Mutations in a nanobody against an Elusimicrobiota PAS domain-containing protein

The target, a PAS domain-containing protein from unclassified Elusimicrobiota (possibly a single domain of it): MIKNIQEYYRCILDNLTGGLVSVDLNGKVVYLNPMAGKILRLEADTCCTEMQYEKAFEAFPALKDVIRETIETGKCVRRAEISIMHANTPLVIGYSTMLVKNHEGTELGVTVIFQDISFVNKK

The starting nanobody, numbered sequentially along its chain: QVQLQESGGGLVQAGGSLRLSCAASGNTDDIAATGWYRQAPGKERELVAGITSQGIIIYADSVKGRFTISRDNAKNTVYLQMNSLKPEDTAVYYCAVLSWPENPFEGYNEYWGQGTQVTVSS

Predicted complex (target, then binder):
Amino acid sequence: MIKNIQEYYRCILDNLTGGLVSVDLNGKVVYLNPMAGKILRLEADTCCTEMQYEKAFEAFPALKDVIRETIETGKCVRRAEISIMHANTPLVIGYSTMLVKNHEGTELGVTVIFQDISFVNKK
Amino acid sequence: QVQLQESGGGLVQAGGSLRLSCAASGNTDDIAATGWYRQAPGKERELVAGITSQGIIIYADSVKGRFTISRDNAKNTVYLQMNSLKPEDTAVYYCAVLSWPENPFEGYNEYWGQGTQVTVSS
Repeated sequence: MIKNIQEYYRCILDNLTGGLVSVDLNGKVVYLNPMAGKILRLEADTCCTEMQYEKAFEAFPALKDVIRETIETGKCVRRAEISIMHANTPLVIGYSTMLVKNHEGTELGVTVIFQDISFVNKK
Repeated sequence: QVQLQESGGGLVQAGGSLRLSCAASGNTDDIAATGWYRQAPGKERELVAGITSQGIIIYADSVKGRFTISRDNAKNTVYLQMNSLKPEDTAVYYCAVLSWPENPFEGYNEYWGQGTQVTVSS
């Protein structure tokens, strides 16, 4: 049973098959969905909400750079790629960025939607 | 949709070479990555090598230094040059493609070739 509408919205985001990270213009992580944690291979129960993105993603310098540039420039990209080395495993991320705006067009934050494109890891 | 046709497999002596080809047709502009997988009898399918649309390349540790992946964009074809082949490289080799989704909140679409047999005799 949905107890309130905000919990329902969170459940929608939690069920996305792509990774999603959103930060406000002060760099505070607003939301990170479970798929993002899986793709980045974060430890179970890792919670990044309310952290500064630089701290939350200190192990992922390329992702920090994407977030920083989007906040600083307001310019978004689609179908972009970054590569990272995590735990001696190469990881290639395909991503798109978007601005979060209110109804009046005021920028509130940035969102990165991303996928693991290190090639099919299905068995 | 993307259709894939593998070719270039066969029987070869240990130490020999083969070149596999994966020709793509259909909606090839949406391809994000192309990879080669292999499956030996009784084993799980494993990644061998992959190349992204921007040219990022990944190899499995077992093939580094022996295999080279490359792409010819004019022909929509990805090649796997396999040198210094070993009996343990014997497998069915599959080409696979990841395509960018129409809905960015969904996962990538996957397309697989039919497979080509590579047999390396000792």

Nothing was measured at the bench, and all structures and effects on binding are computed predictions.

The first mutant paired G50R in the nanobody's CDR2 with F105L in CDR3. G50 had only grazed target F119, while F105 lay against target L16 and I113. The pair underperformed the starting design in silico and could not be placed reliably on the target. Arginine may have crowded the interface, or leucine may have covered too little of it, but the effects could not be separated.

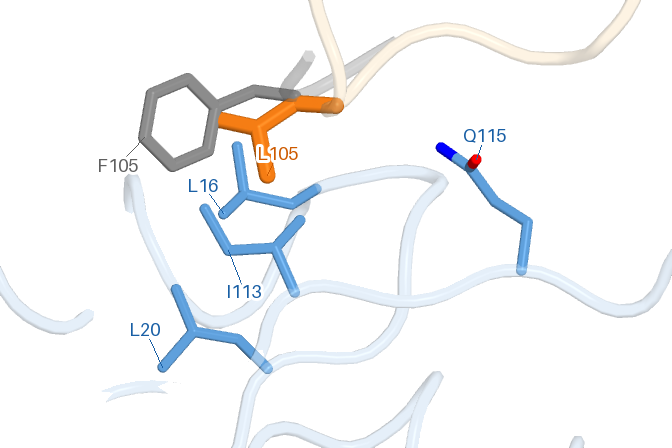
F105L near target L16, L20, I113 and Q115, with the old side chain gray, the new one orange and target residues blue. These views use one predicted model apiece and draw its polar contacts as dashes; the text follows the consensus of the predictions, so the two can differ.

Q54G removed a CDR2 side chain that rested on target E81, at a position that also made a backbone hydrogen bond to that residue. Predicted stability was essentially unchanged. Glycine kept the hydrogen bond, suggesting that the backbone mattered more here than the side chain.

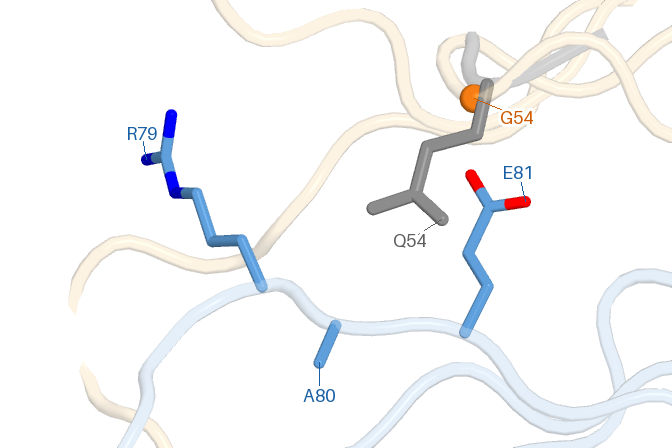
Q54G beside target R79, A80 and E81.

I58L changed a CDR2 residue that leaned on target S118. This mutant performed on a par with the start in silico. Leucine touched both S118 and V92, and binder S53 gained a backbone hydrogen bond to target E81, without a clear benefit.

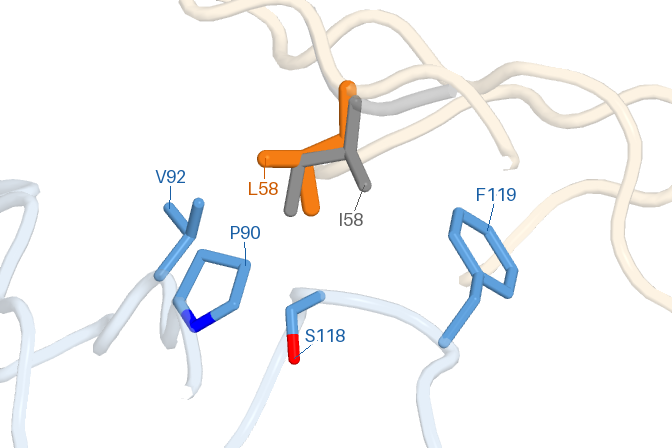
I58L among target P90, V92, S118 and F119.

I56L made the same exchange in CDR2 where isoleucine met target V92. It was predicted to destabilize the complex, and its binding geometry was uncertain. Because the two side chains are equal in size and similarly hydrophobic, isoleucine's branch near the backbone may have fitted better.

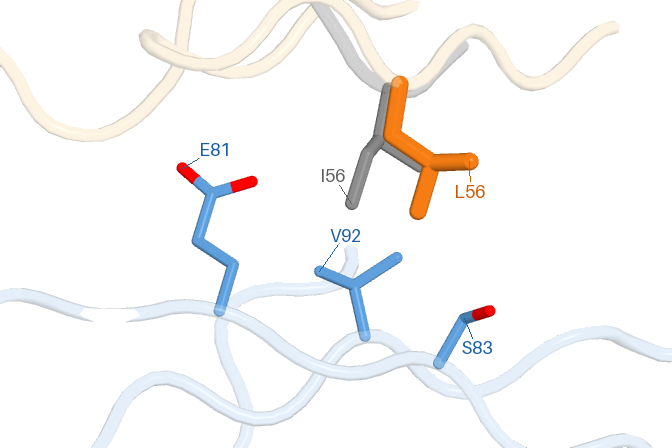
I56L near target E81, S83 and V92.

D30Y replaced the CDR1 aspartate that formed a salt bridge with target R79. The mutant underperformed by a wide margin in silico. No dependable pose emerged, but a neutral tyrosine cannot supply that charge pairing, and its loss was the likely cause.

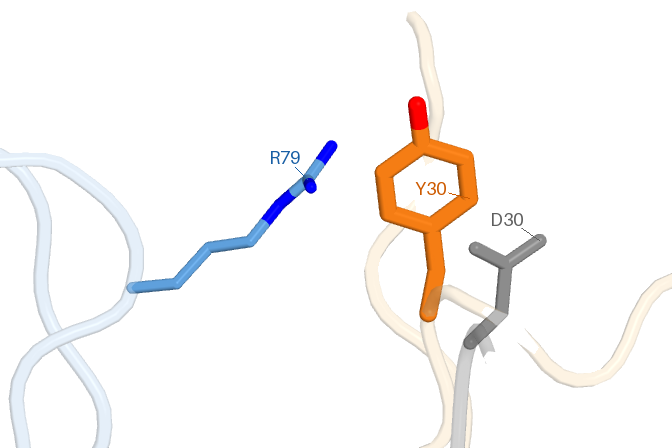
D30Y beside target R79.

F105W enlarged the CDR3 ring that contacted target L16 and I113. The computed outcome hardly moved. Tryptophan kept L16 but lost I113, while binder W100 reached target E81 and binder P104 reached target S96. A different large aromatic residue was evidently tolerated.

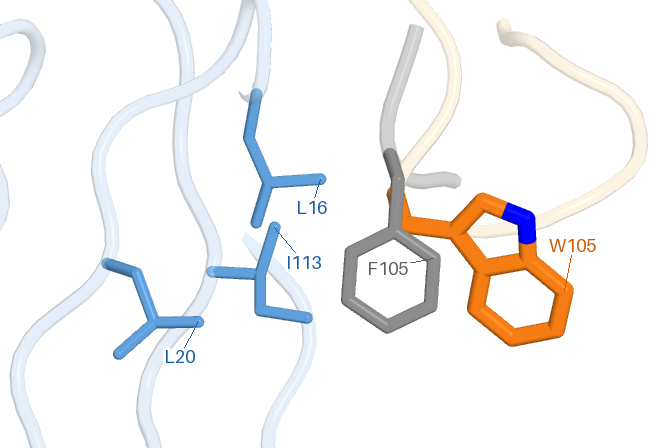
F105W near target L16, L20 and I113.

F105S put a small polar residue in place of the same ring on target L16 and I113. The model predicted a less stable complex and did not settle on a pose. Serine probably left this hydrophobic patch poorly covered, where phenylalanine and tryptophan had enough bulk.

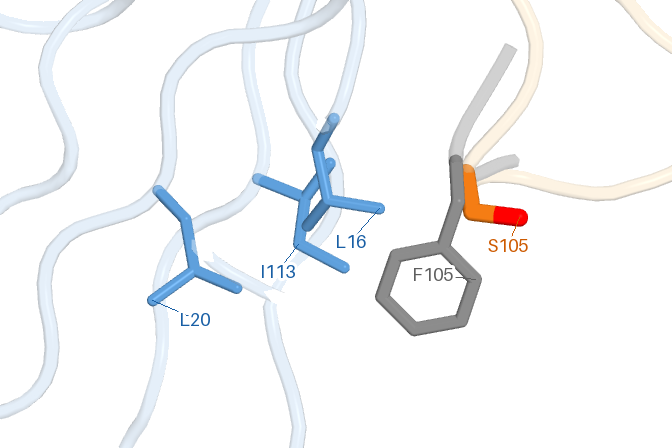
F105S near target L16, L20 and I113.

A32R lengthened a CDR1 side chain that made only glancing contact with target E81 and I117. It was predicted to destabilize the complex severely, and its placement was unreliable. Arginine may have lacked room, or brought its positive charge too near target R79.

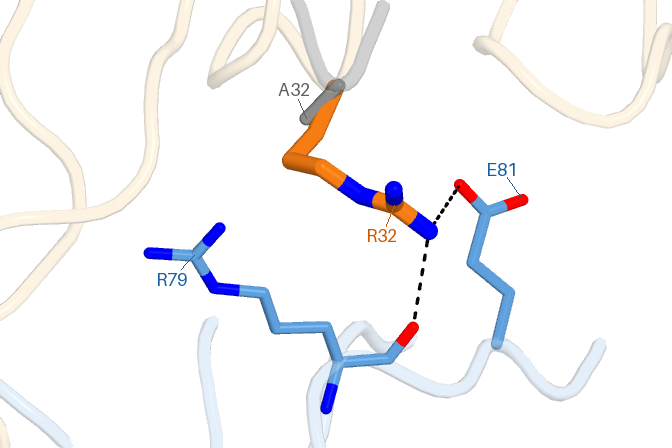
A32R beside target R79 and E81.

The next mutant combined Q54K, at the CDR2 contact with target E81, and F105S, at the CDR3 contact with target L16 and I113. It underperformed in silico, again without a trustworthy pose. F105S had done likewise alone, so the result said little about lysine except that it did not make up the loss.

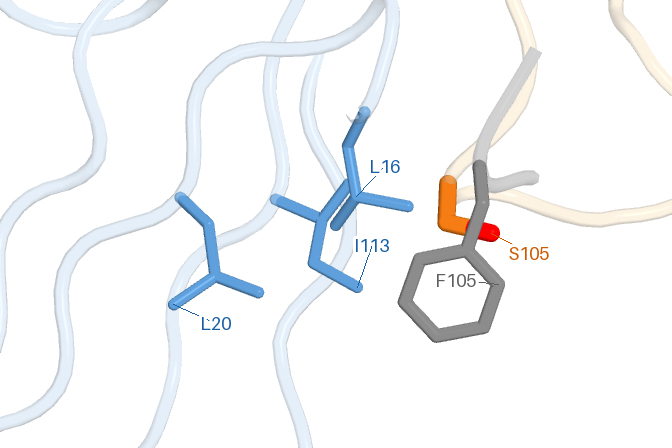
F105S, from the double mutant, near target L16, L20 and I113.

A32K returned to the CDR1 alanine that brushed target E81 and I117. This mutant fell far behind in silico, and its contacts could not be read with confidence. Lysine and arginine thus gave the same result, which pointed to length, positive charge or both as the problem.

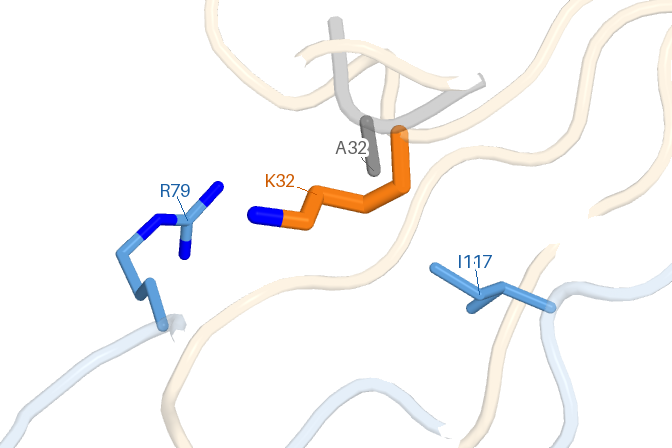
A32K beside target R79 and I117.

S53D introduced an acid where a CDR2 serine hydrogen-bonded to target E81. Predicted stability stayed about level. Aspartate sat close to the like charge of E81 but made a backbone hydrogen bond to it, which may have offset the repulsion.

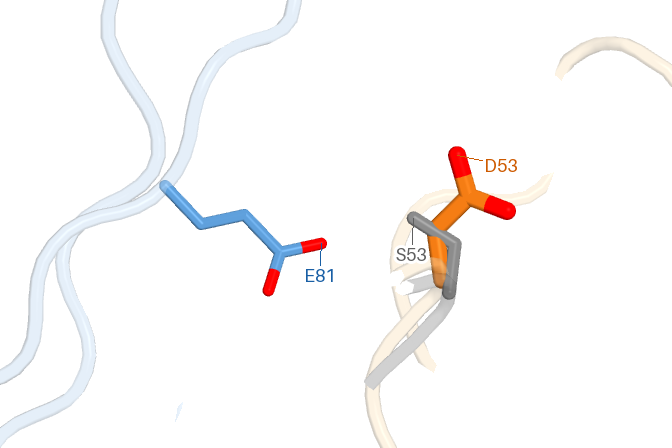
S53D beside target E81.

A33L in CDR1 came together with E110L in CDR3. A33 had touched target F119, and E110 had lain against target K122 and formed a salt bridge with it. The pair neither outperformed nor underperformed in silico. L33 now met target I117, and L110 met V120. Binder I56 traded target V92 for E81 and I82, among other rearrangements. Gains and losses may have cancelled, but the salt bridge appeared dispensable in this combination.

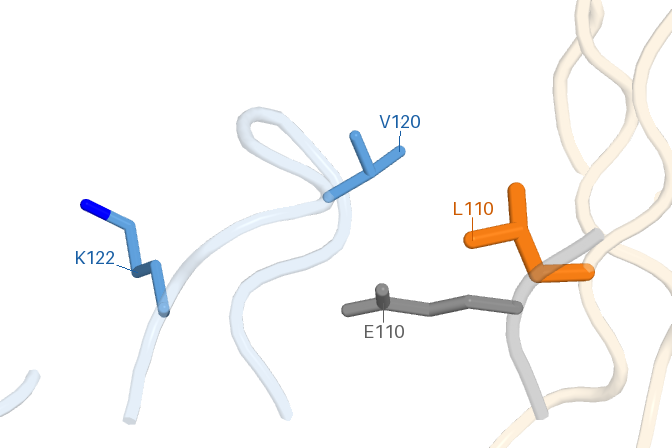
E110L near target V120 and K122.

Y108L substituted a smaller, aliphatic side chain for the CDR3 tyrosine lying on target Q115 and I117. The mutant outperformed the start in silico and became the best design so far. Leucine kept both contacts. Binder W100 now packed against target Q115, binder P104 made a backbone hydrogen bond to it, and framework E44 formed a salt bridge with target K123. Removing the ring may have let CDR3 settle more closely around Q115.

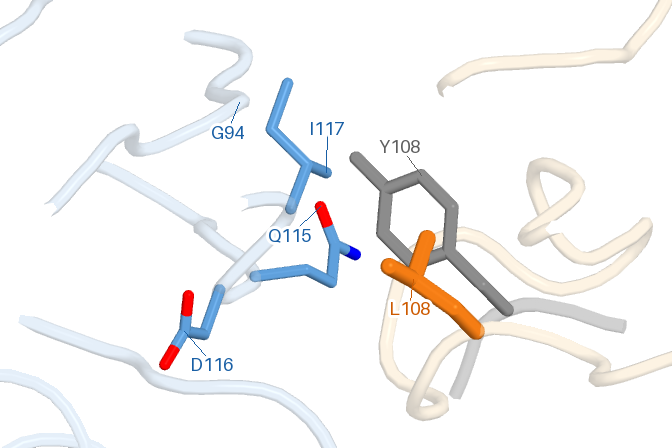
Y108L among target G94, Q115, D116 and I117.

On the Y108L background, A33R replaced the CDR1 alanine touching target F119. It was predicted to stabilize the complex further and was carried forward. Arginine stayed against F119 and hydrogen-bonded to the backbone of target I117 and S118. Binder T52 and I58 also gained contact with F119, although framework Y37 lost its hold there and the E44 salt bridge disappeared. Arginine's ability to donate hydrogen bonds to exposed backbone, which alanine and leucine side chains lack, probably explained the gain.

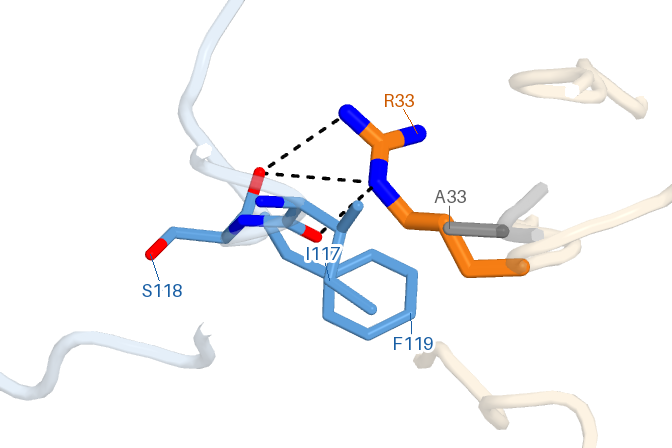
A33R beside target I117, S118 and F119.

R33W and G107L were then made together. R33 had bonded to the target backbone at I117 and S118 and rested on F119, while G107 in CDR3 had scarcely reached target T17. In silico, the mutant badly underperformed the best design so far. The pose shifted, with W33 lying against I117 and S118 without the hydrogen bonds, and L107 against T17. Framework L47 lost its contacts with target F119 and N121. The missing bonds or the added bulk at either position could have been responsible.

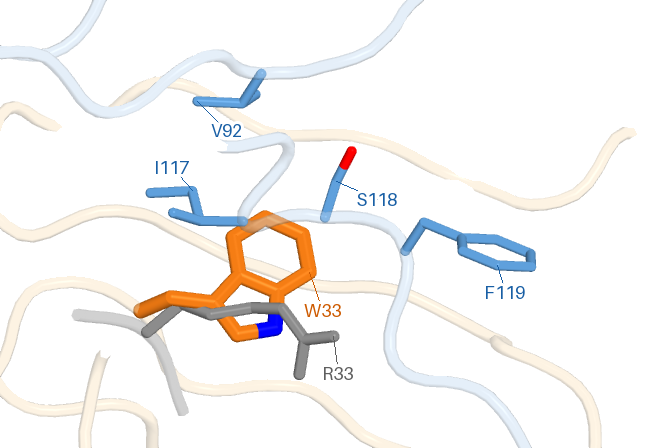
R33W near target V92, I117, S118 and F119.

P101G and N103F both altered CDR3, where P101 had lightly touched target R79 and N103 had no consistent target contact. Together they were predicted to stabilize the complex, making this the best design so far. G101 remained marginal, but F103 spread across target G18, I113, F114 and Q115. Binder P104 gained contact with target I113, while binder W100 lost Q115. The ring plausibly covered underused, largely hydrophobic surface, and glycine may have freed the loop to reach it, though neither mutation was tested alone.

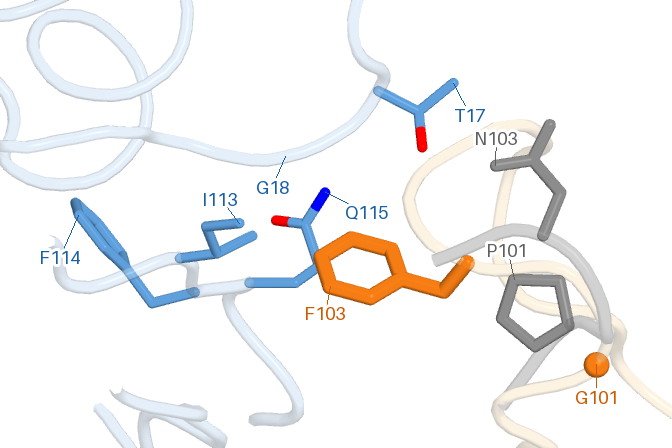
N103F and P101G, with the old binder laid onto the new pose, near target T17, G18, I113, F114 and Q115.

P104Y replaced the CDR3 proline that touched target I113 and whose backbone hydrogen-bonded to target T17. The predicted result was a large destabilization, so proline was retained. Tyrosine contacted target S96 and I113, but the bonding to T17 passed to binder F105, and binder F103 lost target G18 and I113. Proline's rigidity had probably held the loop in a shape that seated F103.

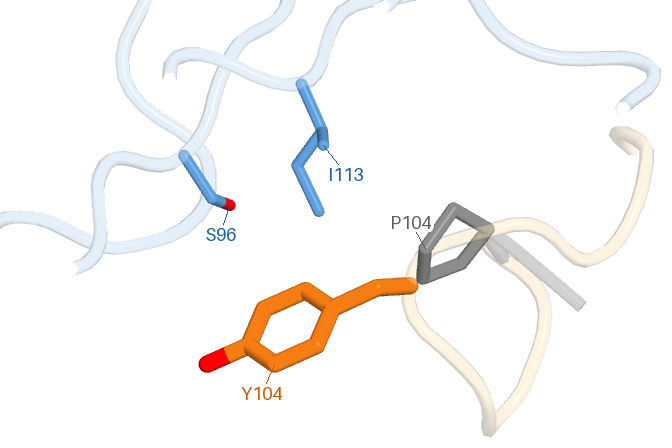
P104Y, with the old binder laid onto the new pose, near target S96 and I113.

The best design overall carried A33R, P101G, N103F and Y108L. It far outperformed the start in silico, and its interface was predicted with confidence.

Its sequence was: QVQLQESGGGLVQAGGSLRLSCAASGNTDDIARTGWYRQAPGKERELVAGITSQGIIIYADSVKGRFTISRDNAKNTVYLQMNSLKPEDTAVYYCAVLSWGEFPFEGLNEYWGQGTQVTVSS

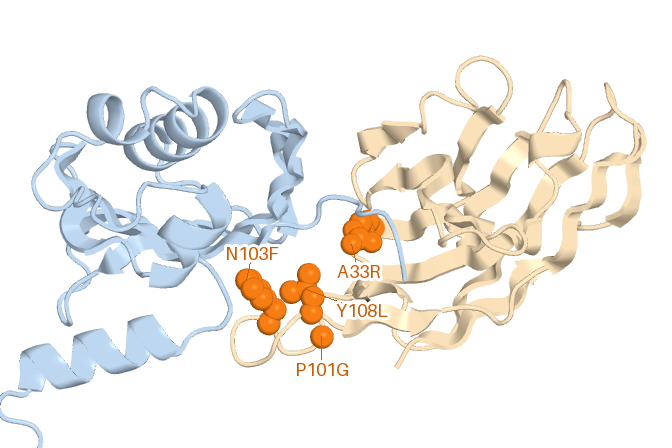
The final complex, with the target pale blue, the binder pale orange and side chains that differ from the start as orange spheres.

The predictions favored a binder that combined a few polar anchors with well-fitted hydrophobic packing. The anchors were an acid at binder position 30 facing target R79, arginine at 33 reaching the backbone of target I117 and S118, and hydrogen bonds from CDR2 positions 52 to 54 to target E81. Target F119 was surrounded by binder R33, L47, T52 and I58, and target V92 was better served by isoleucine than leucine at 56. In CDR3, the favored arrangement had W100 against target R79, G94 and I117, phenylalanine at 103 (with glycine at 101) over target I113 and F114, proline at 104 beside target T17, a large aromatic at 105 on target L16, and leucine at 108 on target Q115.

Positions 53, 54 and 58 tolerated the single substitutions tried. The predictions argued against long basic residues at 32, tyrosine at 30 or 104, serine at 105, and the pairings of G50R with F105L and R33W with G107L.